Antibody Fv substitutions against a FAD-binding domain-containing protein from the Terrabacteria group

Target: MRDVGLKRGRLYELMHGGRGLLLDQTGRLSVAGWADRVDHVVDESRELDVPAVLLRPDGHVAWVGEDQQDLRVLLPKWFGAAVS

Starting Fv, with heavy (HC) and light (LC) chains each numbered sequentially: VH: QVQLVQSGAEVKKPGASVKVSCKASGYSVSMLLLSWVRQAPGQGIEWMGWIKGWSGNTNYAQKVQGRVTMTTDRSTSTAYMDLRSLRSDDTAVYYCARIEKFTVTRPGGYPPEDVWGQGTTVTVSS VL: DVVMTQSPLSLPVTLGQPASISCRSSQSLVDSNGNTYLNWFQQRPGQSPRRLIYKVSNRASGVPDRFSGSGSGTDFTLKISRVEAEDVGFYYCMQQSQEPDTFGGGTKVEIK

A model of the two together, with the target as the first chain:
Amino acid sequence: MRDVGLKRGRLYELMHGGRGLLLDQTGRLSVAGWADRVDHVVDESRELDVPAVLLRPDGHVAWVGEDQQDLRVLLPKWFGAAVS
Amino acid sequence: QVQLVQSGAEVKKPGASVKVSCKASGYSVSMLLLSWVRQAPGQGIEWMGWIKGWSGNTNYAQKVQGRVTMTTDRSTSTAYMDLRSLRSDDTAVYYCARIEKFTVTRPGGYPPEDVWGQGTTVTVSS
Amino acid sequence: DVVMTQSPLSLPVTLGQPASISCRSSQSLVDSNGNTYLNWFQQRPGQSPRRLIYKVSNRASGVPDRFSGSGSGTDFTLKISRVEAEDVGFYYCMQQSQEPDTFGGGTKVEIK
Repeated sequence: MRDVGLKRGRLYELMHGGRGLLLDQTGRLSVAGWADRVDHVVDESRELDVPAVLLRPDGHVAWVGEDQQDLRVLLPKWFGAAVS
Repeated sequence: QVQLVQSGAEVKKPGASVKVSCKASGYSVSMLLLSWVRQAPGQGIEWMGWIKGWSGNTNYAQKVQGRVTMTTDRSTSTAYMDLRSLRSDDTAVYYCARIEKFTVTRPGGYPPEDVWGQGTTVTVSS
Repeated sequence: DVVMTQSPLSLPVTLGQPASISCRSSQSLVDSNGNTYLNWFQQRPGQSPRRLIYKVSNRASGVPDRFSGSGSGTDFTLKISRVEAEDVGFYYCMQQSQEPDTFGGGTKVEIK
């Protein structure tokens, strides 16, 4: 994933080693159950033309979408089971 | 692949309004950032604005600010461009387009896509 | 807004010969990451535009290798190494480095 500008700074400045990142331009998504492994950034990019992007810790795109149920199905694939 | 299909040609009088539709398939309109542009006869392309389908947020060109409204309807996967207070110099072919800056949904090294509607001719004459 | 200036406005060409179109921007198109989002579009008569070149020099999918782009900063060029009859139409540069996206005024390519 290319670096993009957000209101709060550059995308890759917000990434932390070993953690995923959900960049959420909708403000309607949740990473509950995975917050220990996935940071959730609600922000806007003038450079990013999709609703939301889930990034793996290595910066590769794991998912692009807008639907909470699709995200919940996808999260265990990359990040393991939810924390109850 | 995204496809964009626009509404048919319109003939209007000065002072009227026109609403051009752009139906998205392949992806829902709510997944898209759509640009609207126009091209007057024998002229170049003029950007009118964009809309983010997931939020409804818009950005309009100064030349049309105050006369244009861009919207989307998720239930029909359709974007709309409404241009009011028409003048004869609004006569043009209007396009909706998705013009990727870079691909997010495909592996790195793939070229960005551009998808254009077929155009909608709007003629404004007295 | 970034102003994109093309030259020439009209370019009569001979089949099989090279052609060159220039585009100049009113400010640098290099963004903070060092990327330059300068595109070239082709519009054949009666058709919607299509992208030929992205990021200055990369051909879009399905674009013949006779089309090439070059340049940096504020000065950019589209070249056609051997013009074919199907190459008639309008050509536009367009930048996506700074909002709002802006187009050049266009260059009409026609066979003389």

All structures and effects were computed, not measured, and came from comparing predicted interfaces.

Round 1. HC S30G/N57R/F102Y with LC S32T probably made no difference to binding. HC Ser30, HC Asn57 and LC Ser32 gave up hydrogen bonds to target Glu66, Glu44 and Arg10, respectively. In CDR-H3, Tyr102 left the phenylalanine's site on target Arg2 and Val4 and hydrogen-bonded to Glu47 and Asp49, perhaps offsetting those losses. The starting design remained the current lead.

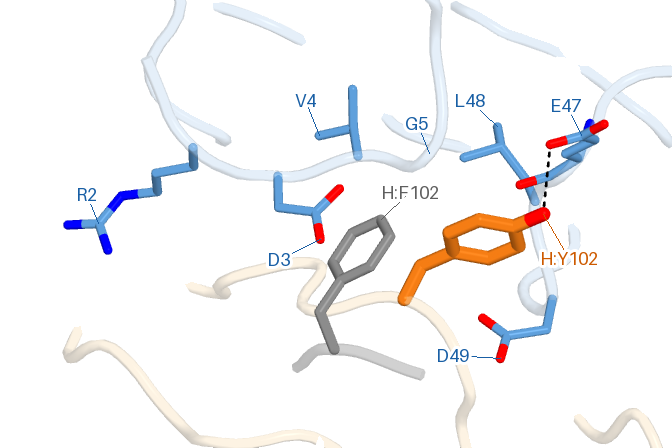
HC F102Y, with the old side chain gray, the new one orange, and target residues including Arg2, Val4, Glu47 and Asp49 blue. The close-ups each come from a single predicted structure, whose polar contacts are dashed; the text goes by what most predictions agree on, which may be fewer bonds.

Round 2. Adding LC K55E should make binding tighter. This CDR-L2 lysine had sat close to target Arg2, positive against positive, whereas the glutamate formed a salt bridge with it. The better charge match apparently outweighed a lost salt bridge between LC Glu99 and target Arg46. This became the current lead.

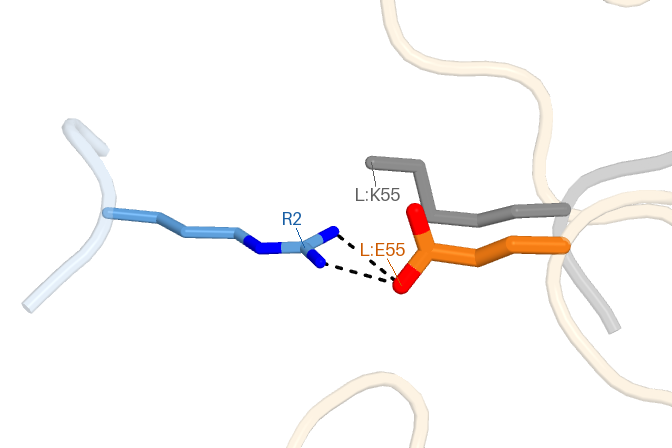
LC K55E with target Arg2.

Round 3. The LC Y37W variant's predicted affinity was maintained. In CDR-L1, the tyrosine's hydrogen bond to target Arg2 gave way to tryptophan packing against the same residue, while LC Asn33 lost its bond to the backbone of target Asp3. It looked like an even trade and was not kept.

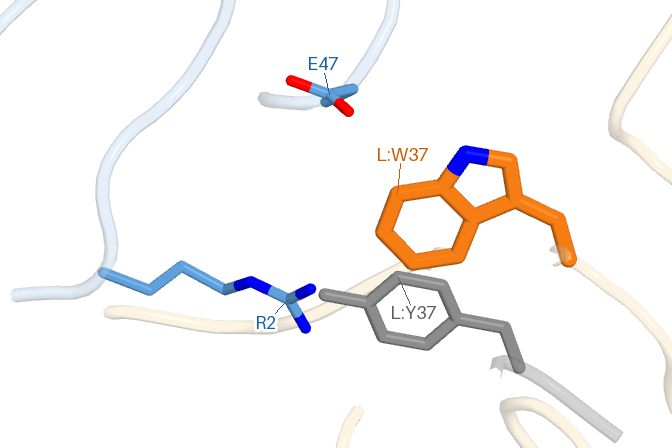
LC Y37W with target Arg2 and Glu47.

Round 4. There was reason to expect that HC M31N with LC N35Y/E55K/E99K made binding much weaker. In CDR-H1, Met31 had lain across target Pro51, Val64, Gly65 and Glu66, a patch the shorter, polar asparagine only grazed. LC Lys55 again put a positive charge beside target Arg2. Both were plausible culprits, though neither was isolated. LC Tyr35 packed against that arginine, and LC Lys99 found no stable partner. The set was dropped.

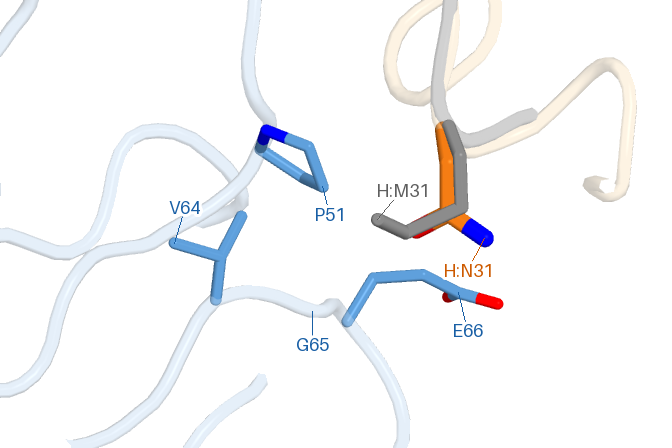
HC M31N with target Pro51, Val64, Gly65 and Glu66.

Round 5. Per the model, HC L33I/K101R with LC Y37W/D101Q probably boosted affinity. Where HC Lys101 had only brushed the target, arginine formed a salt bridge with Asp49, packed on Glu47 and hydrogen-bonded to the Arg46 backbone. LC Trp37 replaced the tyrosine's bond to target Arg2 with packing, and also packed on and bonded to Glu47. HC Ile33 rested on target Asp49 as leucine had, and LC position 101 stayed off the interface. Fuller engagement of this acidic loop may have explained the gain, and all four substitutions entered the current lead.

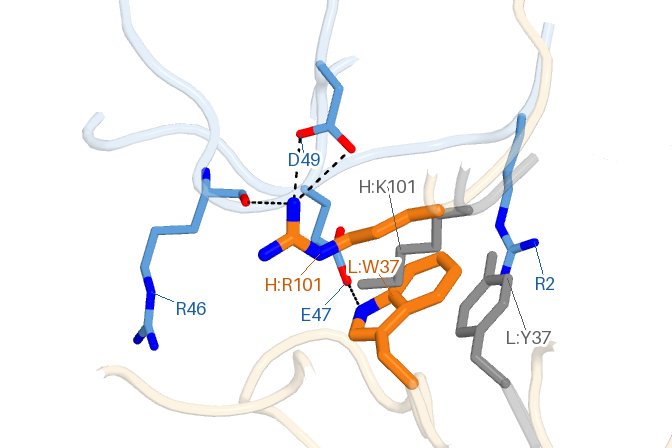
HC K101R and LC Y37W with target Arg2, Arg46, Glu47 and Asp49.

Round 6. HC M31V/I33N/W54V with LC N35H probably impaired binding severely. The complex could not be modelled reliably, so only the old contacts offered clues. In CDR-H2, Trp54 had covered target Gln25, Thr26, Asp49, Val50 and Pro51, far more surface than valine could span. The packing of HC Met31 and Ile33 was also at stake, as were the hydrogen bonds from LC Asn35 to target Arg2 and Glu47. Nothing was kept.

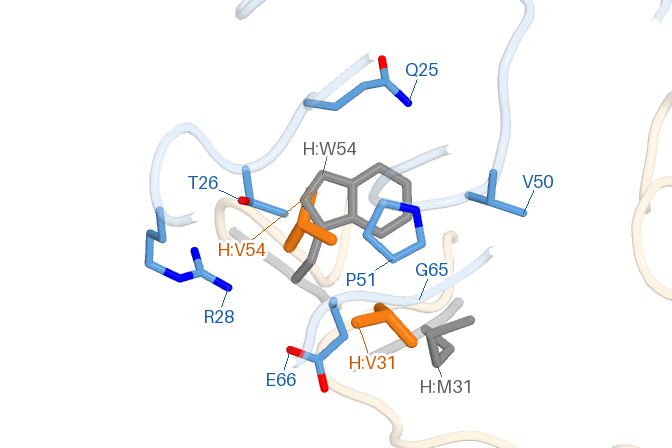
HC W54V/M31V laid onto the earlier design's pose, with target Gln25, Thr26, Arg28, Val50, Pro51, Gly65 and Glu66.

Round 7. Adding HC F102L and LC E55S should leave binding about the same. Leucine lost most of the phenylalanine's packing on target Arg2, Val4, Glu47 and Leu48, and serine gave up the Arg2 salt bridge. New contacts from HC Thr103 and Asn57 may have compensated. Alternatively, the benefit in round 2 may have come largely from removing the lysine. The current lead stood.

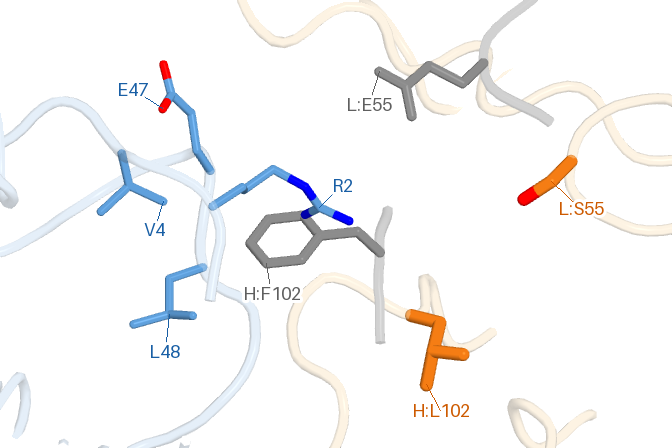
HC F102L and LC E55S with target Arg2, Val4, Glu47 and Leu48.

Round 8. The HC E100T variant's computed affinity was essentially unchanged. The CDR-H3 glutamate had made only glancing contact with target Asp49. Threonine packed there without a negative charge, but contacts slipped elsewhere, including the bond from LC Trp37 to target Glu47. It was not carried forward.

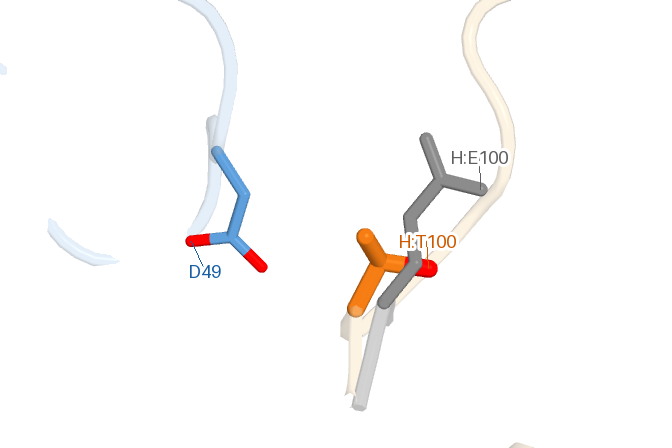
HC E100T with target Asp49.

Round 9. LC Q98G/P100T was expected to make binding stronger. In CDR-L3, Gln98 had just skimmed target Arg46, and neither Pro100 nor the two new residues held a lasting contact. Elsewhere, HC Arg101 gained packing on target Asp49 and HC Phe102 lost it on Leu48. The contacts did not explain the gain, though a more flexible loop might have helped indirectly. This became the current lead.

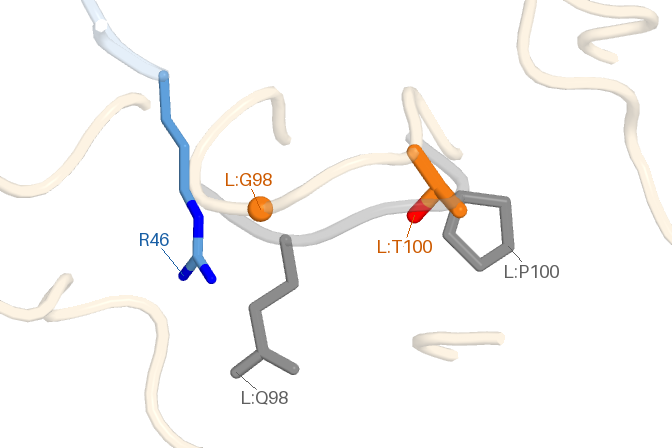
LC Q98G/P100T with target Arg46.

Round 10. Per the model, HC W54D with LC D31E probably lowered affinity sharply, and no dependable binding mode emerged. The HC substitution replaced a broad aromatic face with a small acid next to target Asp49, while LC position 31 kept its unfavorable negative charge, which had lain near target Glu47. As in round 6, losing HC Trp54 was the likeliest cause, although it was not changed alone. Both were discarded.

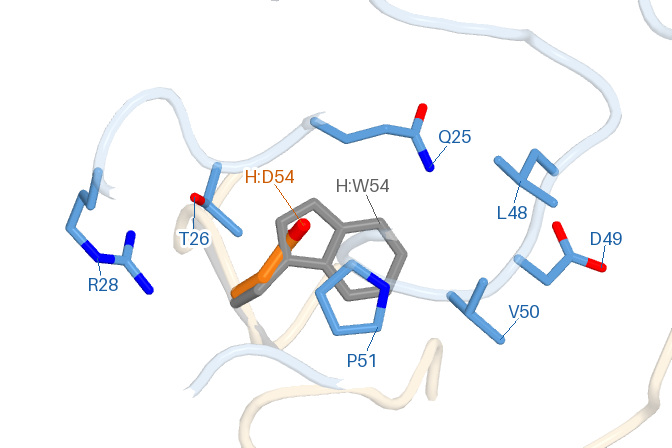
HC W54D laid onto the earlier design's pose, with target Gln25, Thr26, Arg28, Asp49, Val50 and Pro51.

Round 11. HC E100P/V104A probably impaired binding. In CDR-H3, Val104 had sat against target Val50, Val53 and Val64, whereas alanine packed on Met1 instead. HC Pro100 touched target Asp49 as lightly as glutamate had. The loop made new backbone hydrogen bonds, but these apparently did not repay the lost hydrophobic contact and a broken salt bridge from HC Arg74 to target Glu66. The pair was set aside.

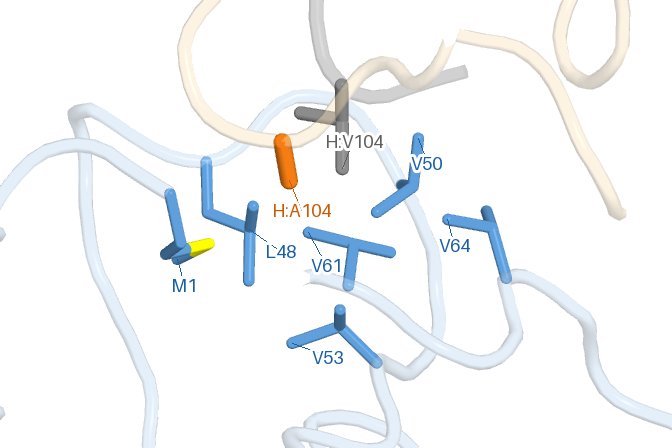
HC V104A with target Met1, Val50, Val53 and Val64.

Round 12. Adding HC V104S should make binding weaker. The small, polar serine made only faint contact with the hydrophobic patch around target Val50 and Val64. As a lone substitution, it supported the idea that this position needed nonpolar bulk, and valine stayed.

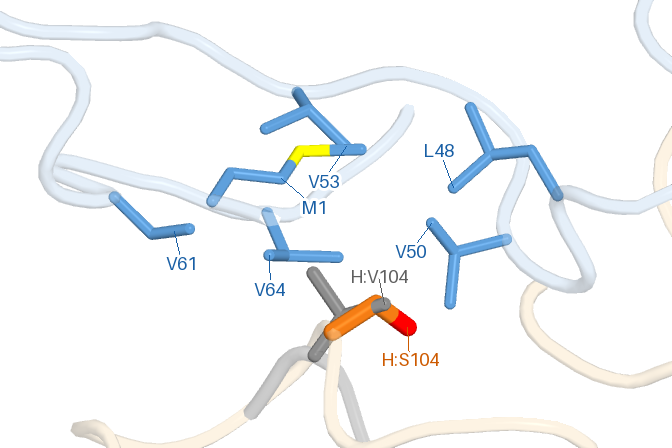
HC V104S with target Leu48, Val50, Val53 and Val64.

Round 13. The LC D31R/N33Y variant's modelled affinity held steady. In CDR-L1, Arg31 turned a repulsion from target Glu47 into a salt bridge, but came close to the like-charged Arg46. LC Tyr33 traded the asparagine's contacts with target Arg10 and Glu47 for packing on Gly5, Gly9 and Arg10 and a bond to the Arg10 backbone. Gains and losses seemed to cancel, and neither substitution was kept.

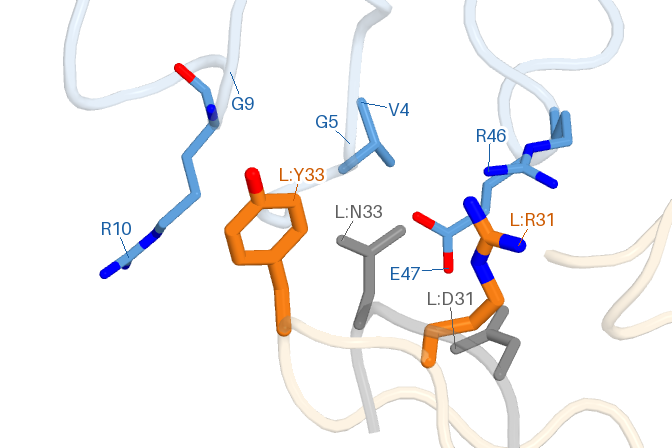
LC D31R/N33Y with target Gly5, Gly9, Arg10, Arg46 and Glu47.

Round 14. There was reason to expect that HC R101K made binding neither stronger nor weaker. Lysine kept the bond to the backbone of target Arg46 and the packing on Glu47, but lost the Asp49 contacts. The arginine's salt bridge therefore seemed dispensable, arguing against it as the main source of the round 5 gain. The current lead retained arginine.

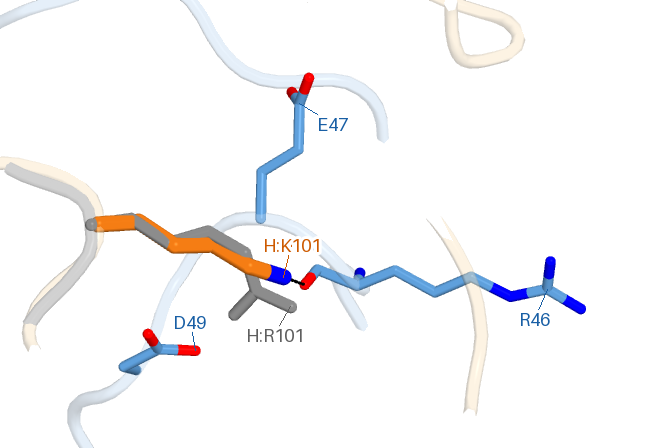
HC R101K with target Arg46, Glu47 and Asp49.

Round 15. Per the model, HC M31A with LC N35T/E55K/E99D probably lowered affinity. Of the methionine's target patch, alanine reached only Pro51. LC Lys55 lost the salt bridge to target Arg2, LC Thr35 bonded to Arg2 but no longer to Glu47, and LC Asp99 preserved the pairing with Arg46. As in round 4, shortening HC Met31 coincided with restoring LC Lys55, so their effects could not be separated. The set was dropped.

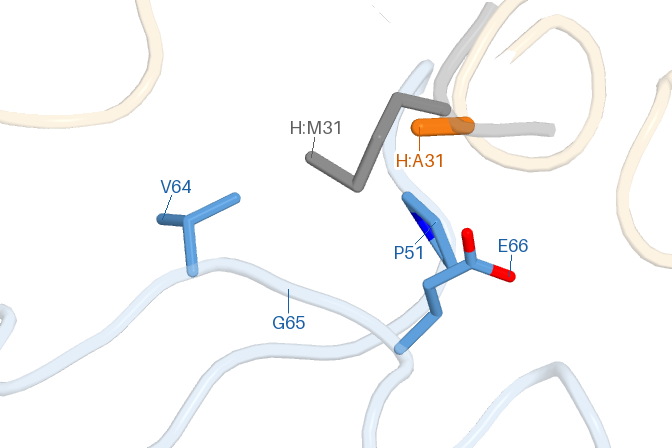
HC M31A with target Pro51, Val64, Gly65 and Glu66.

Round 16. LC N33W probably made no difference to binding. Tryptophan still packed on target Arg10 and Glu47, added Gly5 and bonded to Arg10 through its backbone, but lost the asparagine's bond to Glu47. Together with round 13, this suggested that the site accepted large aromatics without rewarding them. Asparagine stayed.

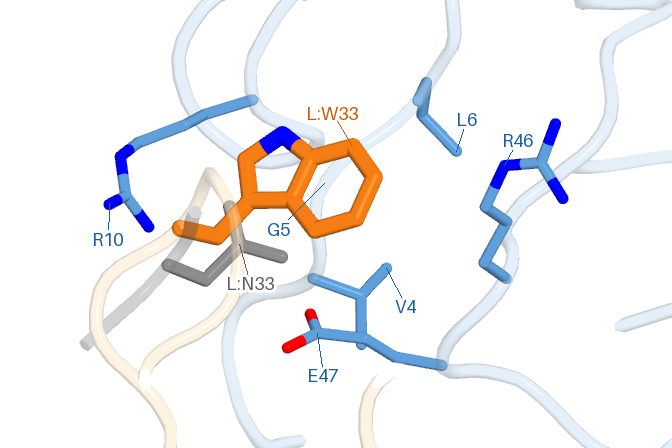
LC N33W with target Gly5, Arg10 and Glu47.

Round 17. Adding LC W37Y should make binding weaker. Tyrosine hydrogen-bonded to target Arg2 and Glu47 but lacked the tryptophan's packing on Arg2, and nearby LC Asn35 lost its own bond to that arginine. Since the opposite swap had been neutral in round 3, the larger ring's value apparently depended on the substitutions acquired since. Tryptophan was retained.

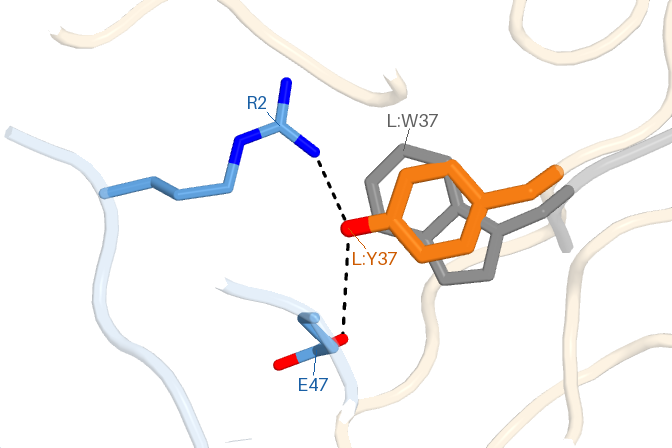
LC W37Y with target Arg2 and Glu47.

The best design overall was the one from round 9, carrying HC L33I/K101R and LC Y37W/K55E/Q98G/P100T/D101Q. It had a confidently modelled interface and was predicted to bind far better than the starting Fv.

Final Fv: VH: QVQLVQSGAEVKKPGASVKVSCKASGYSVSMLILSWVRQAPGQGIEWMGWIKGWSGNTNYAQKVQGRVTMTTDRSTSTAYMDLRSLRSDDTAVYYCARIERFTVTRPGGYPPEDVWGQGTTVTVSS VL: DVVMTQSPLSLPVTLGQPASISCRSSQSLVDSNGNTWLNWFQQRPGQSPRRLIYEVSNRASGVPDRFSGSGSGTDFTLKISRVEAEDVGFYYCMQQSGETQTFGGGTKVEIK

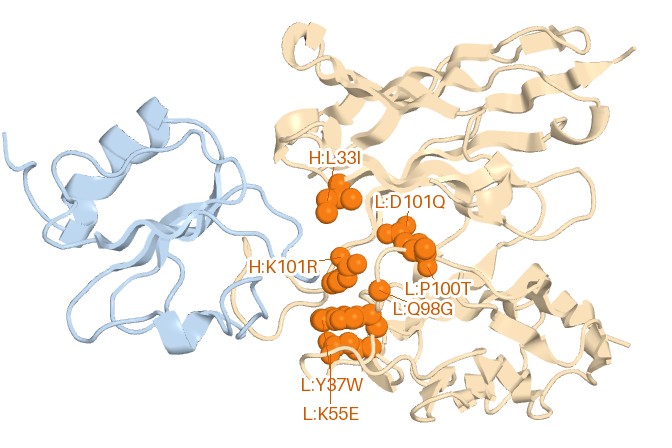
The final complex, with the target pale blue, the binder pale orange and side chains that differ from the start as orange spheres.

The predictions favored hydrophobic coverage from the heavy chain: a nonpolar side chain such as valine at HC 104 against target Val50, Val53 and Val64, a broad aromatic at HC 54 from target Gln25 to Pro51, and a long nonpolar residue at HC 31 over target Pro51 and Val64 to Glu66. Small or polar replacements at these positions were disfavored, although only HC 104 was tested alone.

Around target Arg2 and Glu47, the predictions favored tryptophan at LC 37 once its surroundings had changed, and glutamate at LC 55, where serine also seemed tolerable and lysine was best avoided. Either arginine or lysine at HC 101 suited the target's acidic loop. The CDR-L3 pair of Gly98 and Thr100 was favored without any direct contact, while extra bulk at LC 33 brought no predicted benefit.